# An antibody Fv against a methyltransferase DNA-binding domain

The surface this antibody covers is made of helices and the loops beside them, with tryptophans set among acidic and basic side chains. It belongs to a Planctomycetaceae protein containing a methylated-DNA-[protein]-cysteine S-methyltransferase DNA-binding domain. All structures and outcomes here are computed predictions, plausible but unconfirmed by measurement.

Target sequence: MASTRAPAVAEVLWELKRADKLATYCNIATRAGFSAGANGRAMITCMKTIRRDWPHLQWWRAIRDDRTVLAGEHAEELEEWGATITPSEEDRVLVEFDEETKLMIWNEDGSQELANASDDDSEDNDEGGEEE

Starting Fv: VH: EVQLVQSGAEVKKPGSSVKVSCKASGGTFNRLVISWVRQAPGQGLEWMGVILVLSGTTNYAQKFQGRVTITADESTSTAYMELSSLRSEDTAVYYCARAKEGSPGLFGMYYWGQGTLVTVSS VL: NFMLTQPHSVSESPGKTVTISCTRSSGSFKGNYVQWYQQRPGSAPTTVIYDNSKRPSGVPDRFSGSIDSSSNSASLTISGLKTEDEADYYCQSLDGSTDGVVFGGGTKLTVL

Co-folded model of the target and the binder:
């Protein structure tokens, strides 16, 4: 494979593992230097390659921008990690977790945004809110 | 044109610290993945740790956890390895190395610095 | 938490072929790609094989790498052996459990 996308995503997944956080497809793709594309198509393709070539990486830390994943193995990994899983459309489930502390956001300079432990951060934020 | 140029040899006393620099040229520095490896006289290669420059995220070999600190300074395109509480067995040549962009071999070393001899003697 | 075992030394005549083995004690090489490094006396290592079997620019095609899953080993093969190939050779792989790098013990290649 001559593409640089999947290896770059693998590095981002390693960063997420070290931080013990999740990230959305759009933000992962941007971090790795590309666009996730319509409905996250480029990221879906990368994730297939990741699961084939790096089976020990924690691929399940990547979730769709609407906070859904496919039911089955992906949902099971997230539930074991501590997320709350609820049914959504067809073969998808909604992933609920402490986004304030467990959703990775990167600053414009590429550094990790500090984990938010402030009392005034009780409101929900629309992090990376574009549709897939 | 990719180069990794390390600082010069150092002689240190036990209990002190050493900080070895690794200036990178070629490529985009903040996208680099840089490992540090050492080699004691007559011995094999020993991995110390890695940094992803973009995030500052590091991972250290268990043997060096608590004594090694790997950092990067984007403004000078330079990575650093600092090893504290030096002992005579830390006498070695210290290498920096960087991964190949787009390689599925995570933390593989593709380009190597010339090495820095650190001698720890009383 | 595994070891990469290489023979301590190998020797062969110019023009012949040598194979250096690198056996993984536990787990597998799947997803834990193998690199091979050459180190001539007094010099820094250089990479001769990366990602199991790929050659960096400038490395002759007489260097090749392969994986044998049945024996859980990687191999560096050097054909058309030249005196300049006399060096120490190290294999390296990833420990996926610690995300750390593991080197083999090294093999001294002598070209007689």

Antibody residues carry H: for the heavy chain or L: for the light chain, and residues without a prefix belong to the target. Numbering is sequential along each chain and follows no antibody scheme. Each step mutates the template, meaning the best design so far.

## CDR-H1, CDR-L1 and CDR-H2

What happens when H:R31L and L:G31F are made together?

Computed binding goes down, and the starting design remains the template. H:Arg31 in CDR-H1 only grazes the target's Arg31, Ala32 and Gly33, while L:Gly31 in CDR-L1 brushes the stretch from Asp53 to His56. The double mutant cannot be placed reliably on the target. A phenyl ring may be too bulky where glycine lies so near the surface, but the loss of the arginine could equally be responsible.

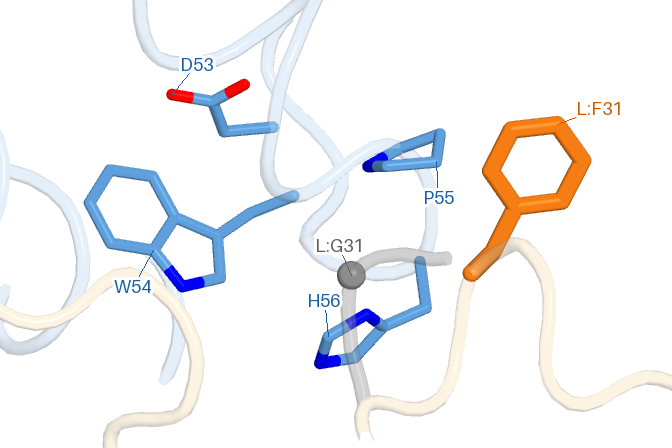
L:G31F is shown beside the target's Asp53, Trp54, Pro55 and His56, with the old side chain in gray, the new one in orange and target residues in blue. The close-ups each come from a single predicted structure, whose polar contacts are dashed; the description keeps to bonds found in a majority of the models.

How does the design respond to H:L54F in CDR-H2?

Computed binding holds about level, so the template keeps its leucine. H:Leu54 rests against the target's Arg31, and phenylalanine does the same. Arginine offers a hydrocarbon stem and a flat end group to nonpolar neighbours, and the larger ring apparently gets no more from them than leucine does.

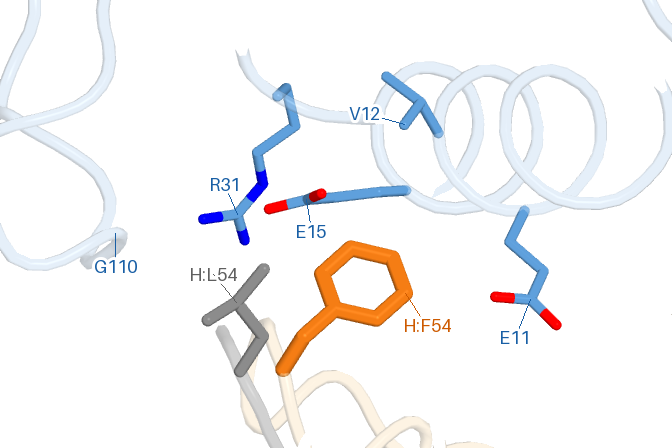
H:L54F is shown with the target's Glu11, Val12, Glu15, Arg31 and Gly110.

## CDR-L3 and CDR-H2 along the Trp14 helix

What does L:D99N do in CDR-L3?

It sends computed binding down and is not kept. L:Asp99 lies against Trp14, hydrogen-bonds to it and forms a salt bridge with Lys17. Asparagine has almost the same shape but no charge, and with it the model finds no dependable arrangement of the complex. The likely inference is that the negative charge facing Lys17 matters.

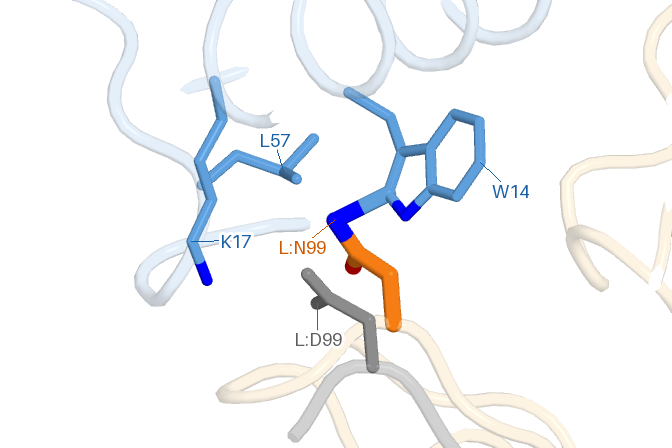
L:D99N is shown with the target's Trp14, Lys17 and Leu57.

What about a hydrophobic residue in the same place, with L:D99I?

Computed binding goes down here too, and the aspartate stays. Isoleucine could in principle lean on a tryptophan ring, but its side chain can neither accept a hydrogen bond from Trp14 nor pair with Lys17. The predicted complex is too uncertain to show new contacts, though the result suggests that nonpolar bulk cannot replace these polar links.

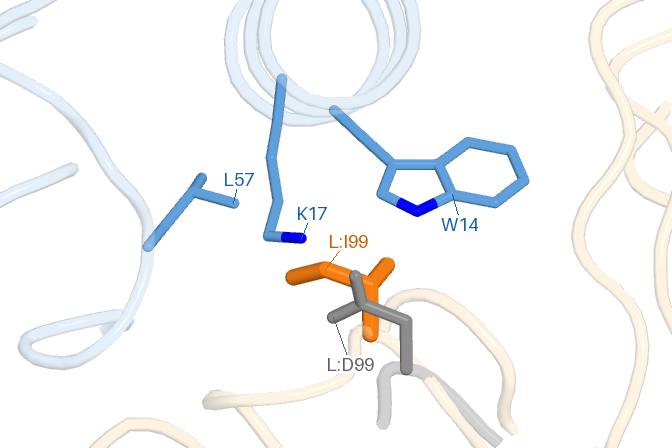
L:D99I appears beside the target's Trp14, Lys17 and Leu57.

How does H:S55Q, a longer polar side chain in CDR-H2, fare?

Computed binding drops, leaving the template unchanged. H:Ser55 sits against Glu15 and Gln112, whereas the glutamine variant has no trustworthy placement. Both residues can form hydrogen bonds, so size is a plausible cause: glutamine may be too long for a space that suits serine.

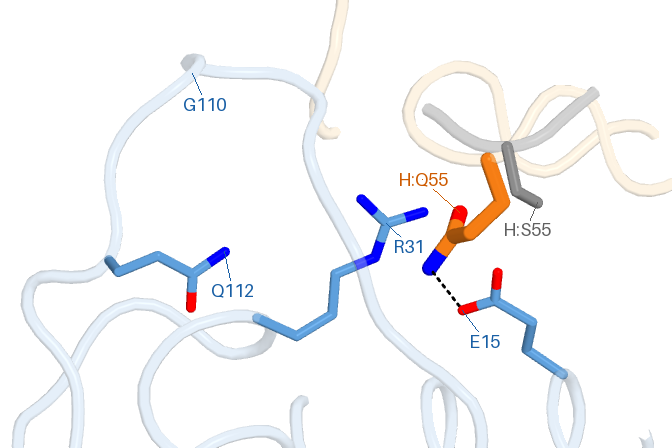
H:S55Q is shown among the target's Glu15, Arg31, Gly110 and Gln112.

## CDR-H3 and the Trp14 helix

What follows from H:A99K at the base of CDR-H3?

Computed binding goes up sharply, and this variant becomes the template. H:Ala99 has no lasting contact with the target, but lysine reaches Glu11 and forms a salt bridge. Elsewhere, H:Ser55 loses its packing against Glu15. The gain probably comes from giving an acidic residue at the interface a positive partner, using a side chain long enough to span the gap.

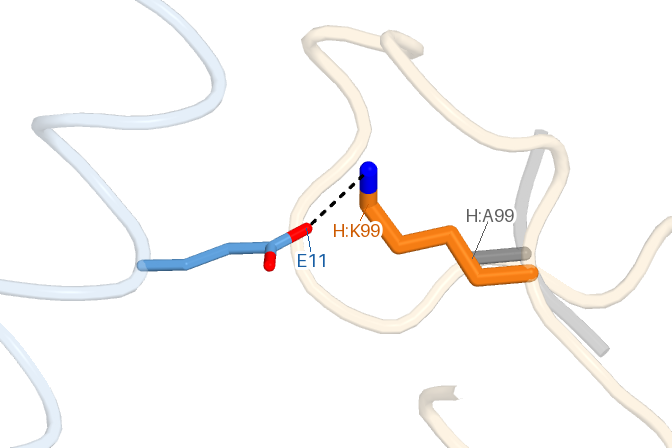
H:A99K is shown with the target's Glu11.

What is the effect of adding a hydroxyl group with H:F107Y?

Computed binding goes down steeply, and the mutation is dropped. H:Phe107 presses against Trp14, but with tyrosine the model no longer settles on a clear complex. A hydroxyl needs both room and a hydrogen-bond partner, and this spot may lack one or both.

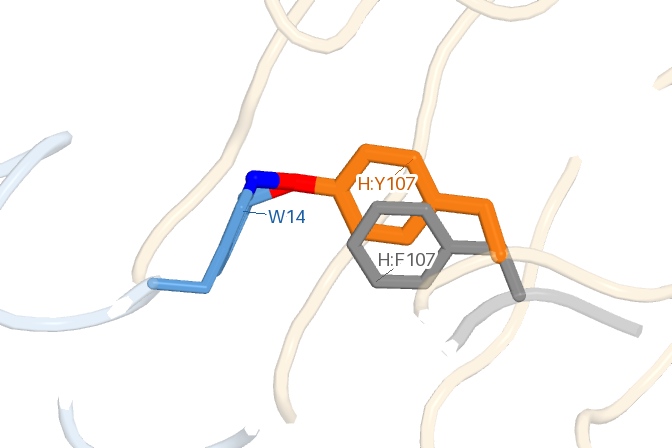
H:F107Y is shown next to the target's Trp14.

And if that ring gives way to an aliphatic side chain, in H:F107L?

Computed binding goes down, so phenylalanine stays. Leucine still touches Trp14, but the surrounding contacts shift. H:Leu52 now meets Glu15, L:Asp99 meets Arg18, and the backbone of L:Gly96 hydrogen-bonds to Lys17. Meanwhile H:Thr57 comes away from Trp14, and H:Thr58 loses its backbone hydrogen bond to Arg18. The smaller side chain seems to seat the antibody differently on the helix, and the added contacts do not make up for it.

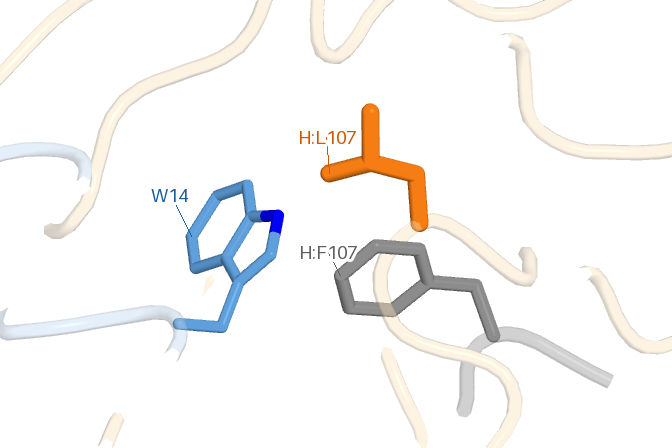
H:F107L is shown next to the target's Trp14.

What comes of pairing H:L106F in CDR-H3 with L:K30D in CDR-L1?

Together they bring computed binding down, and neither is carried forward. Phenylalanine keeps the contacts of H:Leu106 with Ala10, Glu11 and Trp14, and also reaches Leu57. L:Lys30 lies against Pro55, which the shorter aspartate hardly reaches. In addition, H:Ser55 regains Glu15 and L:Leu94 meets His56.

The added packing does not explain a decline. The aspartate may suffer from its looser contact or from bringing negative charge toward the region of Asp53, or the ring may crowd its site. This step cannot separate the two mutations.

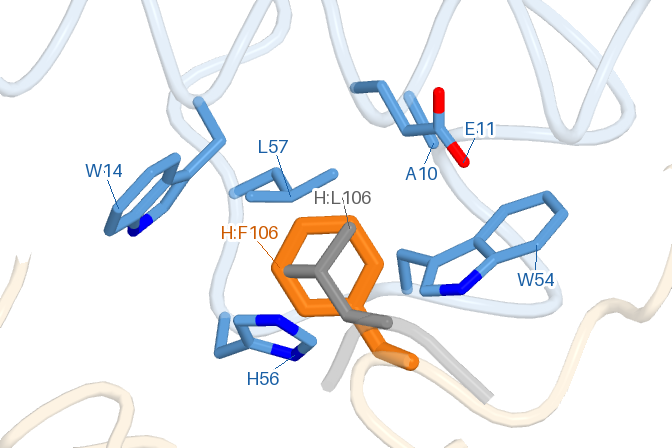
H:L106F is shown with the target's Ala10, Glu11, Trp14, Trp54, His56 and Leu57.

## The margins of CDR-H1 and CDR-L3

How does H:N30D, a new negative charge in CDR-H1, affect the design?

Computed binding is essentially unchanged, and the template keeps asparagine. Neither residue makes a steady contact with the target. Elsewhere, H:Arg31 gains a salt bridge with Glu11 and H:Val50 meets Trp14, while a hydrogen bond between the backbones of L:Gly31 and Asp53 disappears. These shifts may offset one another or simply count for little.

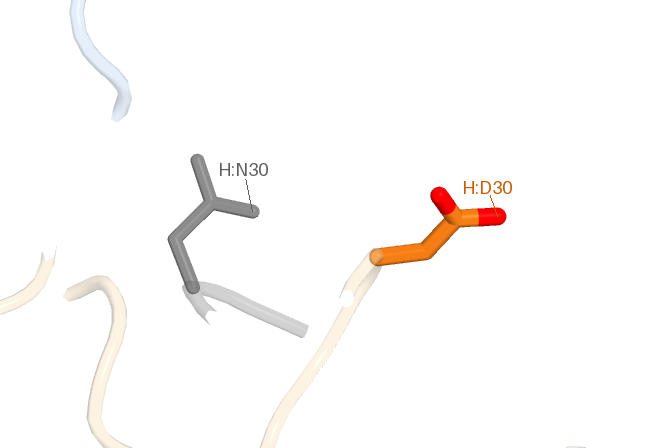
H:N30D is shown with the old binder laid onto the new pose and no target residue near enough to draw.

What happens when H:L32A in CDR-H1 is combined with L:G100Y in CDR-L3?

Computed binding goes up, and both mutations join H:A99K in the template. Neither position holds a steady contact with the target, before or after. What appears is a hydrogen bond from the backbone of L:Ser97 to Lys17, so the effect is probably indirect, perhaps through the shape or support of the loops. The contacts do not reveal which mutation is responsible, or whether both are needed.

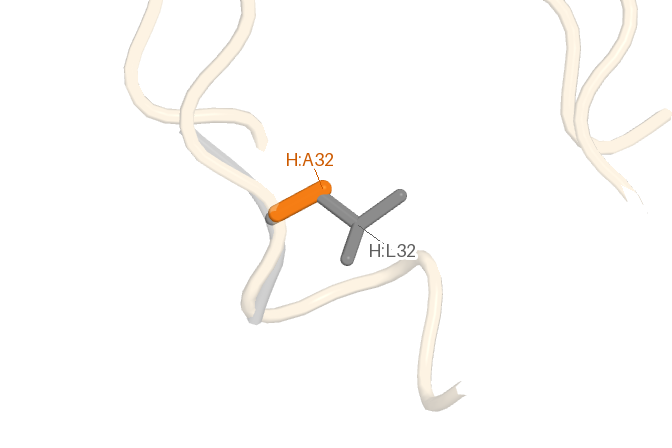
H:L32A is shown with no target residue close enough to be drawn.

## Around the target's Trp14 and Arg31

What does removing a CDR-L3 side chain with L:D99G do to this template?

Computed binding goes down a long way, and the aspartate is retained. Glycine only skims Trp14, giving up the close packing, the hydrogen bond and the salt bridge with Lys17. Asparagine, isoleucine and glycine all fall short here, which points to a need for a carboxylate that can serve Trp14 and Lys17 at once.

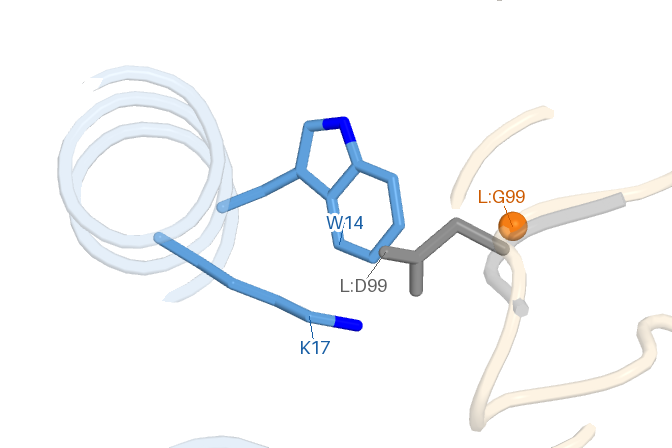
L:D99G is shown with the target's Trp14 and Lys17.

What about moving the branch point of a CDR-H2 side chain, with H:L54I?

Computed binding stays about where it is, and leucine remains. In this template H:Leu54 touches the target's Arg31 and Gly110, and isoleucine preserves both contacts. Taken with the phenylalanine result, this suggests a site that accepts hydrophobic side chains of several shapes.

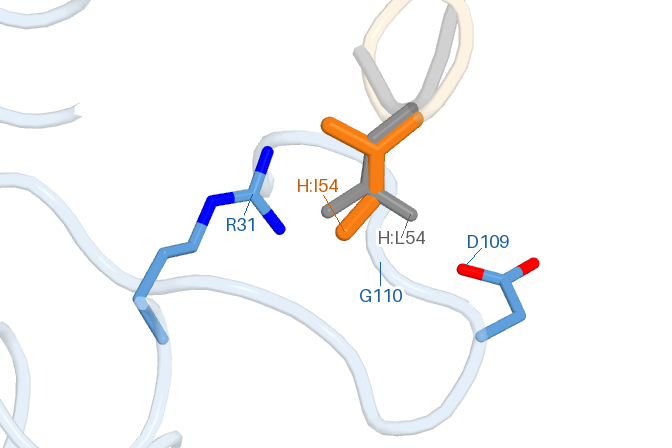
H:L54I is shown with the target's Arg31, Asp109 and Gly110.

How does H:F107L fare now that the template carries H:Ala32 and L:Tyr100?

It drives computed binding down sharply and is set aside. Leucine again stays on Trp14, but both H:Thr57 and H:Asn59 lose touch with that ring, and the hydrogen bond from L:Ser97 to Lys17 goes. H:Arg31 also ends up near the target's Arg31, bringing like charges together.

A new contact between H:Leu52 and Glu15 and a backbone hydrogen bond from H:Gly102 to Glu11 do not compensate. In both templates, phenylalanine appears to help keep its neighbours seated around Trp14.

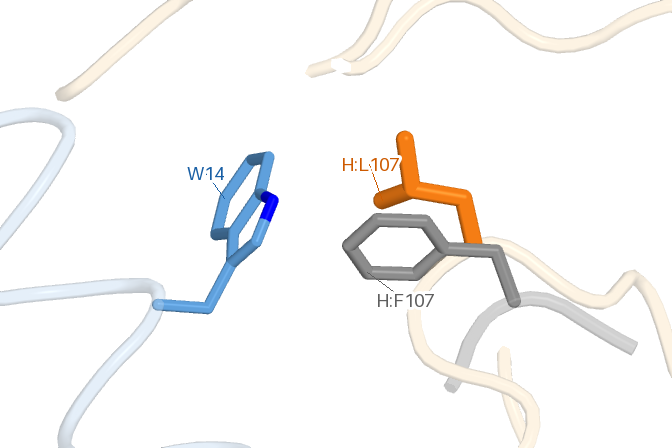
H:F107L is shown in this template beside the target's Trp14.

## CDR-H3 beside Trp54

What is the result of H:P104K in the middle of CDR-H3?

Computed binding goes up, and the mutation enters the template. H:Pro104 rests on Pro7 and Trp54 and makes a backbone hydrogen bond to Trp54. Lysine gives up Pro7, keeps both interactions with Trp54 and adds a salt bridge with Asp53. The backbone of Asp53 also changes hydrogen-bond partners, from L:Gly31 to L:Tyr33. Lysine probably suits this site because its hydrocarbon stem can lie along the tryptophan while its charged tip reaches the aspartate.

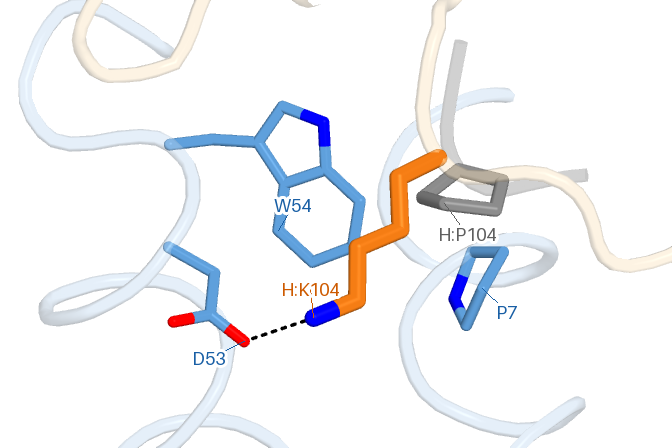
H:P104K is shown with the target's Pro7, Asp53 and Trp54.

## The interface as a whole

The best design carries H:L32A, H:A99K, H:P104K and L:G100Y, and its computed binding is far above that of the starting Fv.

Final Fv: VH: EVQLVQSGAEVKKPGSSVKVSCKASGGTFNRAVISWVRQAPGQGLEWMGVILVLSGTTNYAQKFQGRVTITADESTSTAYMELSSLRSEDTAVYYCARKKEGSKGLFGMYYWGQGTLVTVSS VL: NFMLTQPHSVSESPGKTVTISCTRSSGSFKGNYVQWYQQRPGSAPTTVIYDNSKRPSGVPDRFSGSIDSSSNSASLTISGLKTEDEADYYCQSLDGSTDYVVFGGGTKLTVL

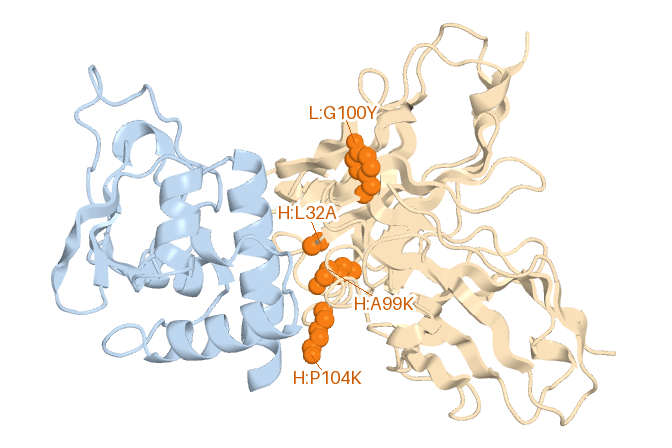
The whole final complex is shown with the target in pale blue, the binder in pale orange and the side chains that differ from the start as orange spheres.

What does this target want from a binder?

The predictions favor a close fit around Trp14, with phenylalanine at H:107 and aspartate at L:99, the latter also pairing with Lys17. H:Leu52, H:Thr57 and H:Asn59 complete the modelled packing around the ring, although no step varies them, and H:Leu106 covers nearby Ala10 and Glu11.

They also favor long, positive side chains within reach of the target's acidic residues: lysine at H:99 for Glu11, which brings the largest predicted gain, and lysine at H:104 for Asp53. Alanine at H:32 and tyrosine at L:100 are supported only as a pair. There is latitude at H:54, where leucine, isoleucine and phenylalanine fare alike, and at H:30, which takes asparagine or aspartate.

The changes to avoid, according to the predictions, are tyrosine or leucine at H:107, loss of the carboxylate at L:99, and glutamine in place of the small serine at H:55. The combinations of H:R31L with L:G31F and of H:L106F with L:K30D are also disfavored.